Interviewer: The target is the small ribosomal subunit protein uS11 from a Candidate Phyla bacterium, and its binding site poses a mixed chemical problem. A strand offers open backbone and greasy side chains, while arginines stand close by. A binder has to satisfy oil and charge side by side. Here is the target chain: MAETSKKTISKKKKSNYKRSTRTVTKGRLYVSATFNNTLVSISDEKGNVLCWESTGGSGFSGSRKSTPYAATITVENAINKAKNNYGMNQMEVYLKGPGPGRDVALRVLRAQGIRVTLIADLTPVPHNGTRPRKARN

Interviewer: And here is the 65-residue minibinder that everything starts from: QEFIINGDYKLTLDIDYKGDFVTITVYLPGGEKLILILRRESADETFERYYDFIIDYAEYYLEEQ

Co-folded model of the target and the binder:
């Protein structure tokens, strides 16, 4: 009696990327930097959000969410998603709020080699400061 | 229009006021531009905050020459 052997069919796991149908080379980085939290989102040029991160979503809690380190990781995670999932290499940057995420975002962008074509700082400020510009020549 | 001197290199700026905002166009080496949109009442302070970034960015383009 010949015994019938059954070949095991291995289950192939596909890599899931956030990319749906396209590469997005140019996008917009939005950073909302409060004293308590940093929220980062990245969109295409039409404003469709592609990915986002927050200090809470990056694994920080309590007072650690307000640190420059937490803000750095949050911005890095968002930029890495945009680069890896969409091939993004150029960004317009929109910054709002007084928290540490505002300054950190530019440092991370420079370190990651992202081309920055626009910086909009929309942080509300109190009544106008009185200092003249030091670099005025 | 204003000029900023950075060692051996001059940056050219074009400043345009639009209500509560100021648009500063920084002309980079190689014909590239960086656009800053800042609130009018804090534009000087905010520009100084980003000055080191702007200079480092301009030096990157200069070295690409």
């Amino acid at each position: 009696m010949a015994e019938t052997s059954k070949k095991t069919i291995s289950k192939k796991k596909k890599s899931n990327y956030k990319r749906s149908t396209r590469t997005v080379t140019k996008g917009r980085l939005y950073v909302s930097a409060t004293f308590n939290n940093t929220l980062v989102s990245i969109s295409d040029e039409k404003g469709n959000v592609l990915c986002w991160e927050s200090t809470g979503g990056s694994g920080f809690s309590g007072s650690r969410k307000s640190t420059p380190y937490a803000a750095t990781i949050t911005v890095e995670n968002a930029i890495n998603k945009a680069k890896n999932n969409y091939g993004m290499n150029q960004m317009e940057v929109y910054l709002k709020g007084p928290g540490p995420g505002r300054d950190v975002a530019l440092r991370v962008l420079r370190a990651q080699g992202i081309r920055v074509t626009l910086i909009a700082d929309l942080t509300p400020v109190p009544h106008n400061g009185t200092r003249p510009r030091k670099a005025r020549n | 229009q204003e000029f900023i001197i950075n060692g051996d290199y001059k940056l050219t700026l074009d400043i345009d006021y639009k209500g509560d905002f100021v648009t500063i166009t920084v002309y980079l080496p190689g014909g590239e531009k960086l656009i800053l949109i800042l609130r009018r009442e804090s534009a000087d302070e905010t520009f100084e905050r980003y000055y080191d970034f702007i200079i480092d960015y301009a030096e990157y383009y200069l070295e690409e020459q």

Designer: One caution first: the structures are predicted, and the verdicts on binding come from scoring those predicted interfaces, not from measurement. At the start, the binder's fourth strand, around Leu34 to Ile37, pairs with the target's Thr117 to Asp121. Its first helix lies across Leu106, Arg110 and Arg115.

Interviewer: Step 1 combines K33G and L34I, both on that fourth strand. What happens?

Designer: The modelled interaction gets weaker, so the starting design remains the running best. Lys33 hardly meets Thr117, and neither does Gly33. Leu34 rests against the target's Val116, Thr117 and Ile119, whereas Ile34 keeps only the last two. The lost greasy contact with Val116 may matter, but the mutations arrive together and neither can be blamed alone.

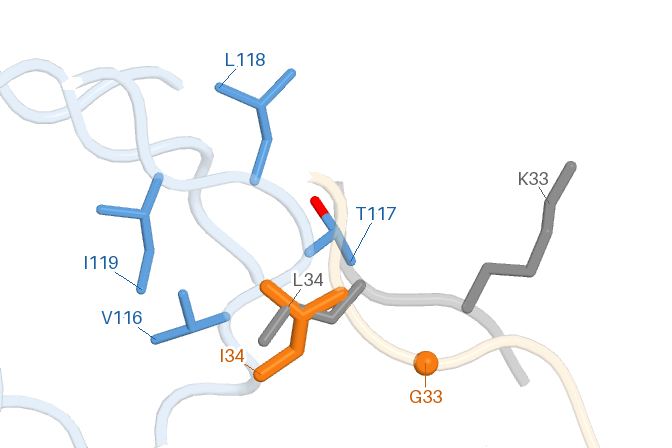
Close-up of L34I and K33G beside the target's Val116, Thr117, Leu118 and Ile119, with the old side chains in gray, the new ones in orange and the target in blue. The close-ups each come from a single predicted structure, whose polar contacts are dashed; the text follows the consensus of the predictions, so the two can differ.

Interviewer: Step 2 moves to the end of the helix, with Y60E and Y61L.

Designer: Here the modelled interaction gets stronger, and both mutations are carried forward. Tyr60 has no lasting contact with the target, while Glu60 forms a salt bridge with Arg110. Tyr61 gives up a hydrogen bond to Arg115, and Leu61 scarcely reaches that residue. Meanwhile the binder's Glu64 gains a salt bridge with Arg115. Added negative charge near two arginines plausibly helps, though the pair can't be separated here.

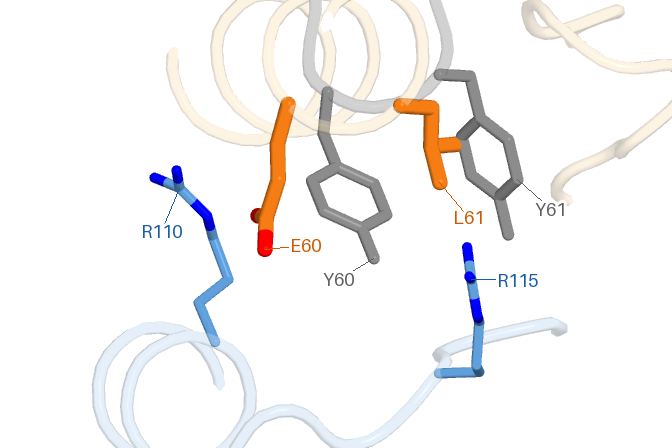
Close-up of Y61L and Y60E near the target's Arg110 and Arg115.

Interviewer: Step 3 is D56E, one helical turn earlier. Does a longer acid change anything?

Designer: No real change: the prediction is level with the running best, which stays as it is. Asp56 lies against Arg110 and forms a salt bridge with it, and Glu56 does both too. The charge is the same, so the similar result is unsurprising.

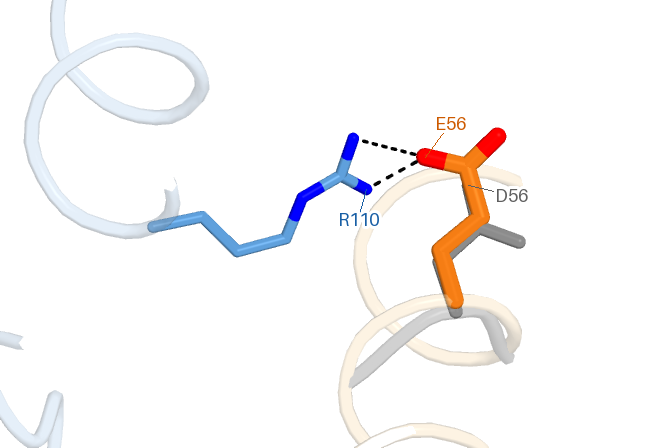
Close-up of D56E and the target's Arg110.

Interviewer: Step 4 joins R39T, at the end of the fourth strand, with R49D, early in the helix.

Designer: The modelled interaction weakens, and neither mutation is kept. Arg39's side chain hydrogen-bonds to the backbone of Leu122 and Thr123; Thr39 touches Val125 instead. Arg49 pairs with the target's Asp103 despite having Arg102 nearby, while Asp49 pairs with Arg102. Leu36 also loses its contact with Ile119. The shorter threonine and the reversed charge are both suspects, and this step can't choose between them.

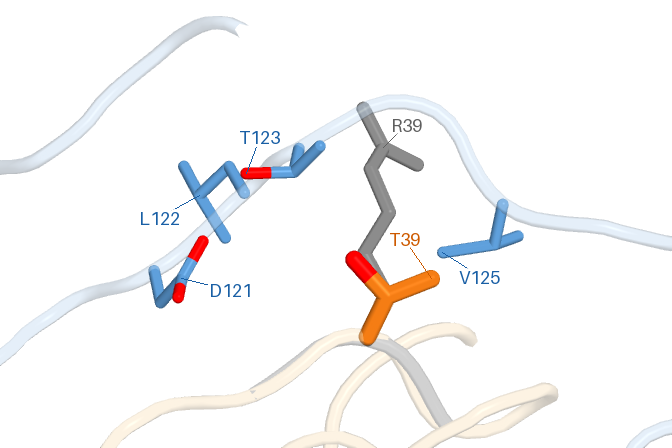
Close-up of R39T near the target's Asp121, Leu122, Thr123 and Val125, with the old binder laid onto the new pose.

Interviewer: Step 5 brings L36I on the strand and F53N in the middle of the helix.

Designer: That pair also makes the predicted binding weaker, so the running best stands. Ile36 still rests on Ile119, as Leu36 does. The larger change is at 53: Phe53 covers Leu106, Arg110, Val116 and Ile119, but Asn53 offers just a hydrogen bond to Arg110. Putting a polar side chain in a greasy spot is the likelier cause, though L36I isn't cleared.

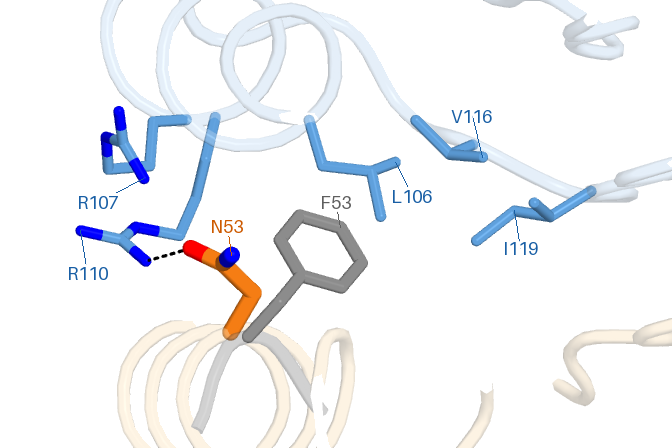
Close-up of F53N among the target's Leu106, Arg107, Arg110, Val116 and Ile119.

Interviewer: Step 6 is Y57D, on the helix between the two arginines.

Designer: The modelled interaction comes out about as strong as before, and Tyr57 stays. Its side chain hydrogen-bonds to the backbone of Val116. Asp57 gives that up for salt bridges with Arg110 and Arg115, but Asp56 and Glu64 then lose theirs. The new acid seems to take over partners that its neighbours already hold, which would leave little net gain.

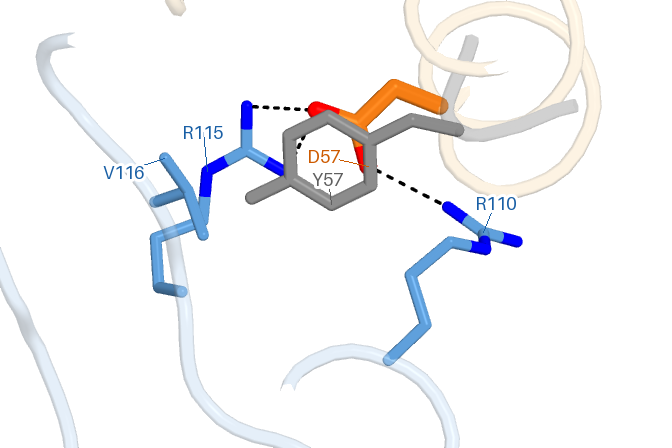
Close-up of Y57D with the target's Arg110, Arg115 and Val116.

Interviewer: Step 7 is E41L, in the loop between strand and helix.

Designer: The modelled interaction gets much weaker, and the mutation is dropped. Glu41 hydrogen-bonds to the target's His127; Leu41 has no steady contact at all. Nearby, Arg39 loses its bond to the backbone of Thr123 and Thr46 comes away from Asp121, although Leu38 and Arg49 both pick up contacts with Asp121. Leucine can't replace the polar partner that His127 has in glutamate, which probably contributes.

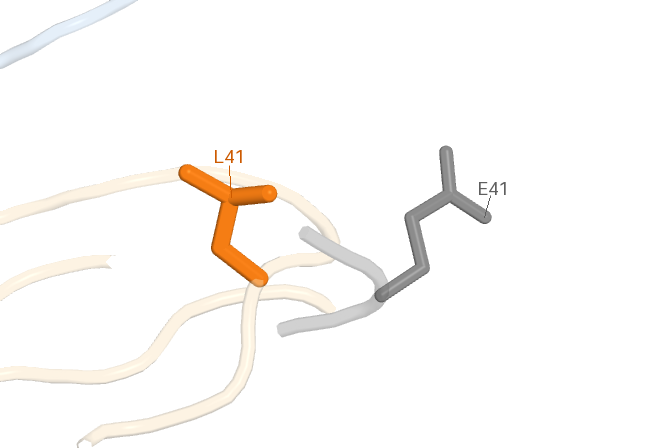
Close-up of E41L, with the old binder laid onto the new pose and no target residue near enough to be drawn.

Interviewer: Step 8 returns to position 60 with E60K.

Designer: Predicted binding gets weaker, so Glu60 remains. The salt bridge with Arg110 gives way to two positive charges close together, and Tyr50 also loses its contact with Leu95. Repulsion between like charges is a reasonable explanation, and this time the mutation stands alone.

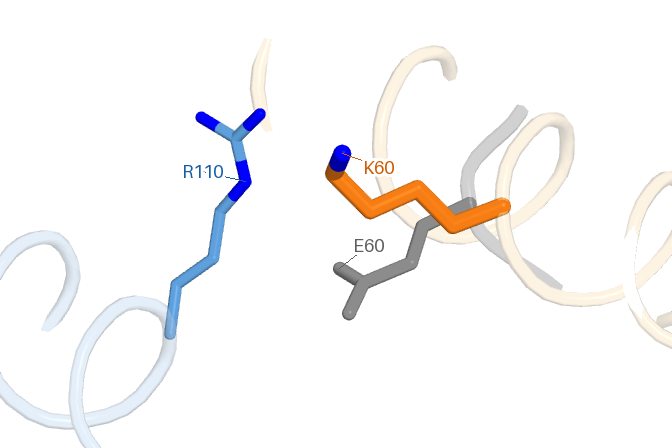
Close-up of E60K and the target's Arg110.

Interviewer: Step 9 is D56P, which puts a proline in the helix.

Designer: The result is about even with the running best, and Asp56 stays. Pro56 still touches Arg110 but can't form the salt bridge, and Arg49 loses its contact with Arg102. Perhaps the loss is tolerated because Glu60 still pairs with Arg110. Proline often disturbs helices, so the even result is worth treating with caution.

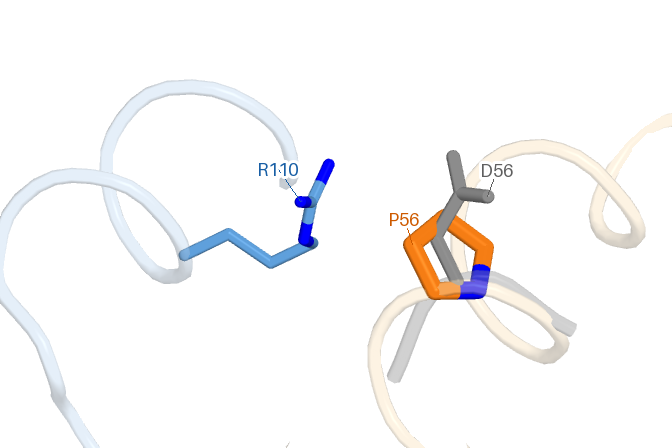
Close-up of D56P and the target's Arg110.

Interviewer: Step 10 pairs D56Y with E64R, near the end of the helix.

Designer: The modelled interaction is weaker, and both are set aside. Tyr56 keeps touching Arg110 without the salt bridge. Arg64 has no steady contact, where Glu64 pairs with Arg115. Two charge pairs vanish at once. Since D56P loses the first of them at no clear cost, E64R draws more suspicion, but tyrosine isn't proline and the question stays open.

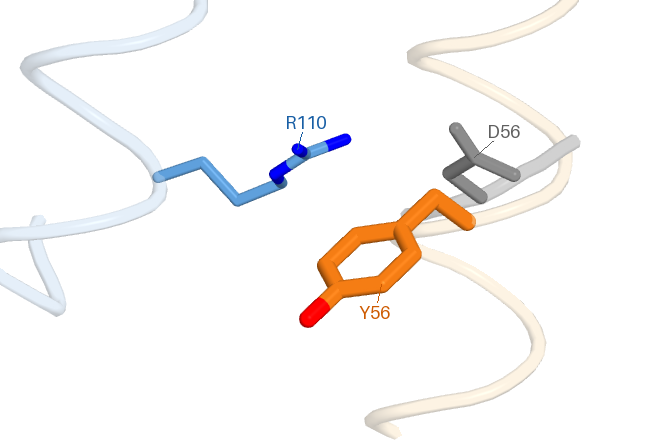
Close-up of D56Y and the target's Arg110.

Interviewer: Step 11 is I37F with L38I, back on the fourth strand.

Designer: Little changes in the prediction, and the running best is kept. Phe37 keeps the backbone hydrogen bonds to Ile119 and Asp121 and the contact with Ala120, and adds Leu122. Position 38 only grazes Asp121 either way. One greasy side chain replaces another at each position, which fits the flat result.

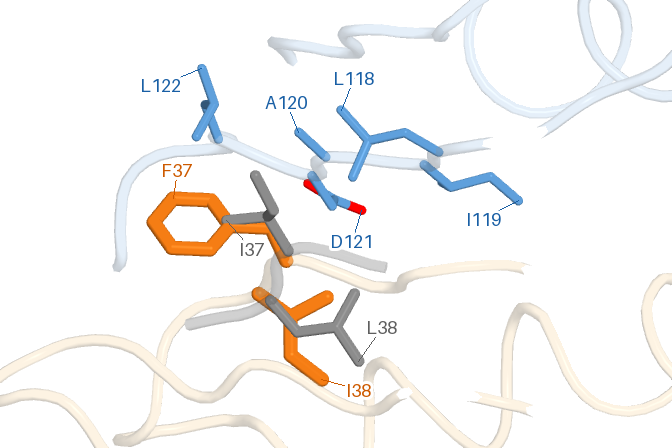
Close-up of I37F and L38I along the target's Leu118, Ile119, Ala120, Asp121 and Leu122.

Interviewer: Step 12 is R39K, so position 39 is now tested alone.

Designer: The modelled interaction holds about level, and Arg39 stays. Lys39 loses the hydrogen bonds to the backbone of Leu122 and Thr123 but rests against Leu122. Lysine is also long and positively charged, which may be enough here.

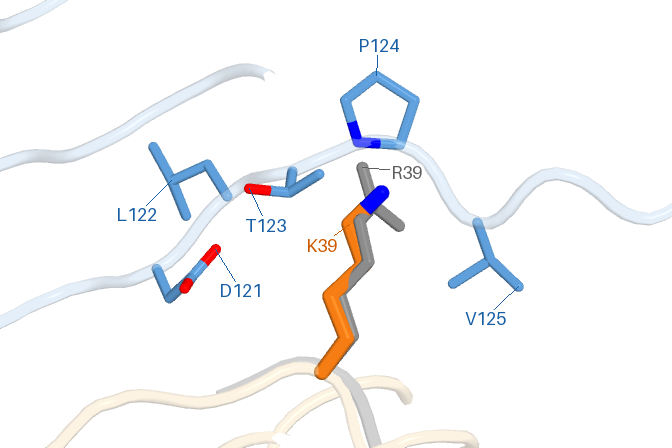
Close-up of R39K near the target's Asp121, Leu122, Thr123, Pro124 and Val125.

Interviewer: Step 13 is E48N, on the helix.

Designer: No meaningful difference, and Glu48 is retained. Neither Glu48 nor Asn48 has a steady contact with the target, so a neutral result is what the contacts suggest.

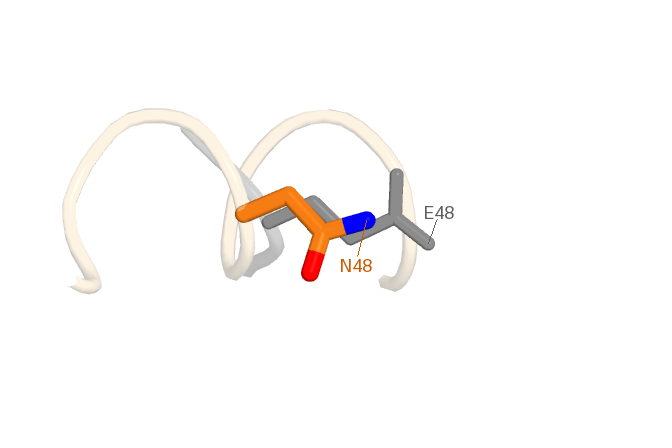
Close-up of E48N, with no target residue near enough to be drawn.

Interviewer: Step 14 is E41I, another greasy residue in the loop.

Designer: Again the modelled interaction gets much weaker, and Glu41 stays. Ile41 loses the bond to His127, much as Leu41 does. Arg39 and Thr46 lose the same contacts as before, and Arg49 leaves Arg102. Two different greasy side chains fail alike in the predictions, which points to the missing polar group more than to shape.

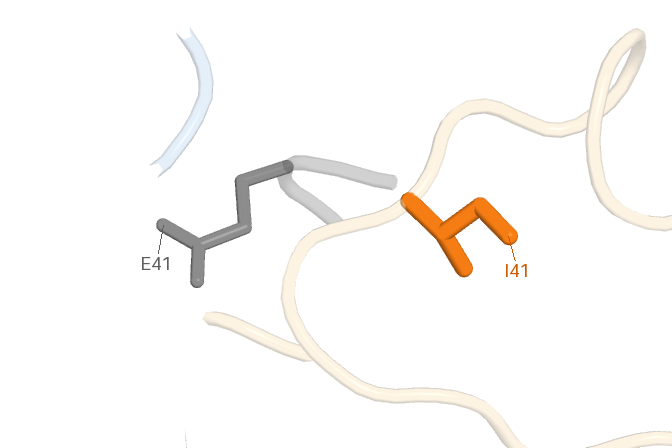
Close-up of E41I, with the old binder laid onto the new pose and no target residue near enough to be drawn.

Interviewer: Step 15 is Y9L, on the binder's second strand.

Designer: The modelled interaction gets stronger, and Leu9 joins the running best. Yet neither Tyr9 nor Leu9 has a steady contact with the target. The contacts don't explain this gain.

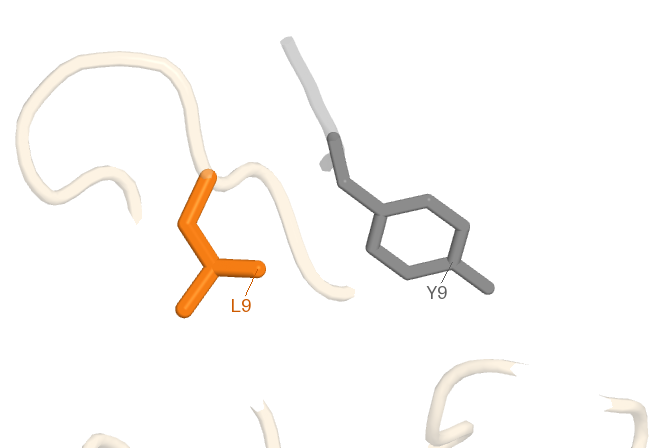
Close-up of Y9L, with the old binder laid onto the new pose and no target residue near enough to be drawn.

Interviewer: Step 16 combines L38K and E41D.

Designer: Predicted binding weakens, and the running best is unchanged. Lys38 gains contact with Asp121, but Asp41 loses the one that Glu41 now has with Val125. Thr46, Arg49 and Tyr50 each lose a contact too. Aspartate keeps the charge but is shorter, which may be why it falls short; L38K could equally share the blame.

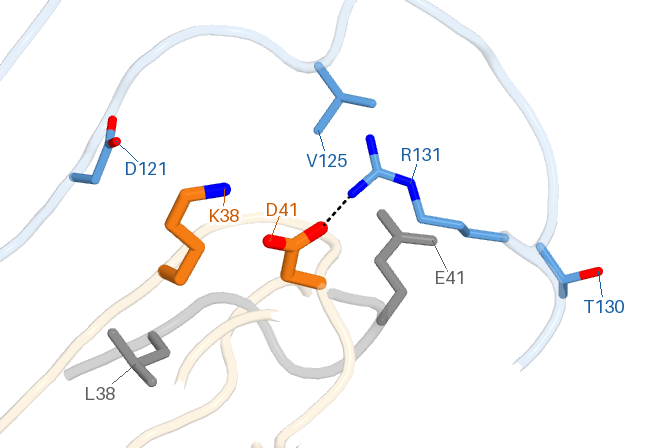
Close-up of E41D and L38K near the target's Asp121, Val125, Thr130 and Arg131.

Interviewer: So which design comes out on top?

Designer: The one carrying Y60E, Y61L and Y9L. Its modelled interaction is much stronger than the starting design's, and the predicted interface is a confident one. Its sequence: QEFIINGDLKLTLDIDYKGDFVTITVYLPGGEKLILILRRESADETFERYYDFIIDYAEELLEEQ

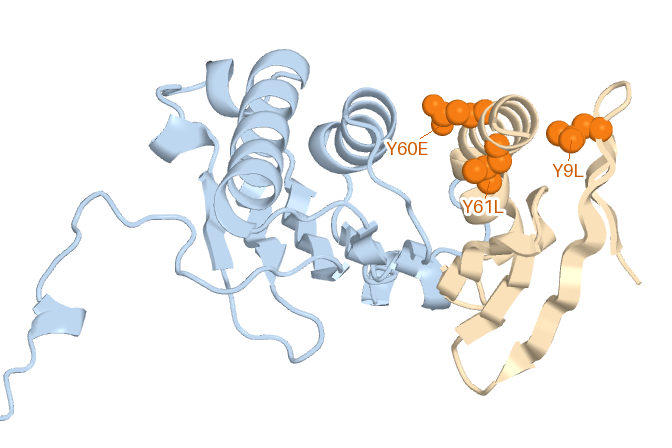
The whole final complex, with the target in pale blue, the binder in pale orange and the side chains that differ from the start as orange spheres.

Interviewer: What does this target want from a binder?

Designer: The predictions favor a greasy strand beside the target's Val116 to Asp121. Leu34, Ile35, Leu36 and Ile37 fill that role, and position 37 appears to accept phenylalanine. On the helix, Tyr50 and Phe53 cover Leu106 and Ile119; a polar residue at 53 looks risky, though it's tested only alongside L36I.

The arginines call for acids. Glu60 suits Arg110, and lysine there is predicted to hurt. Glu64 pairs with Arg115, and reversing its charge is best avoided, though that evidence comes from a double mutation. Extra acids bring no clear gain: position 57 does equally well with tyrosine or aspartate, and 56 tolerates glutamate and even proline.

At 39, a long, positive side chain works, whether arginine or lysine. Arg49 has a partner in Asp103, so an acid there is doubtful. The firmest warning concerns Glu41: leucine and isoleucine both cost a great deal in the predictions. Leu9 helps for reasons the interface doesn't show, a reminder that positions away from the target can matter too.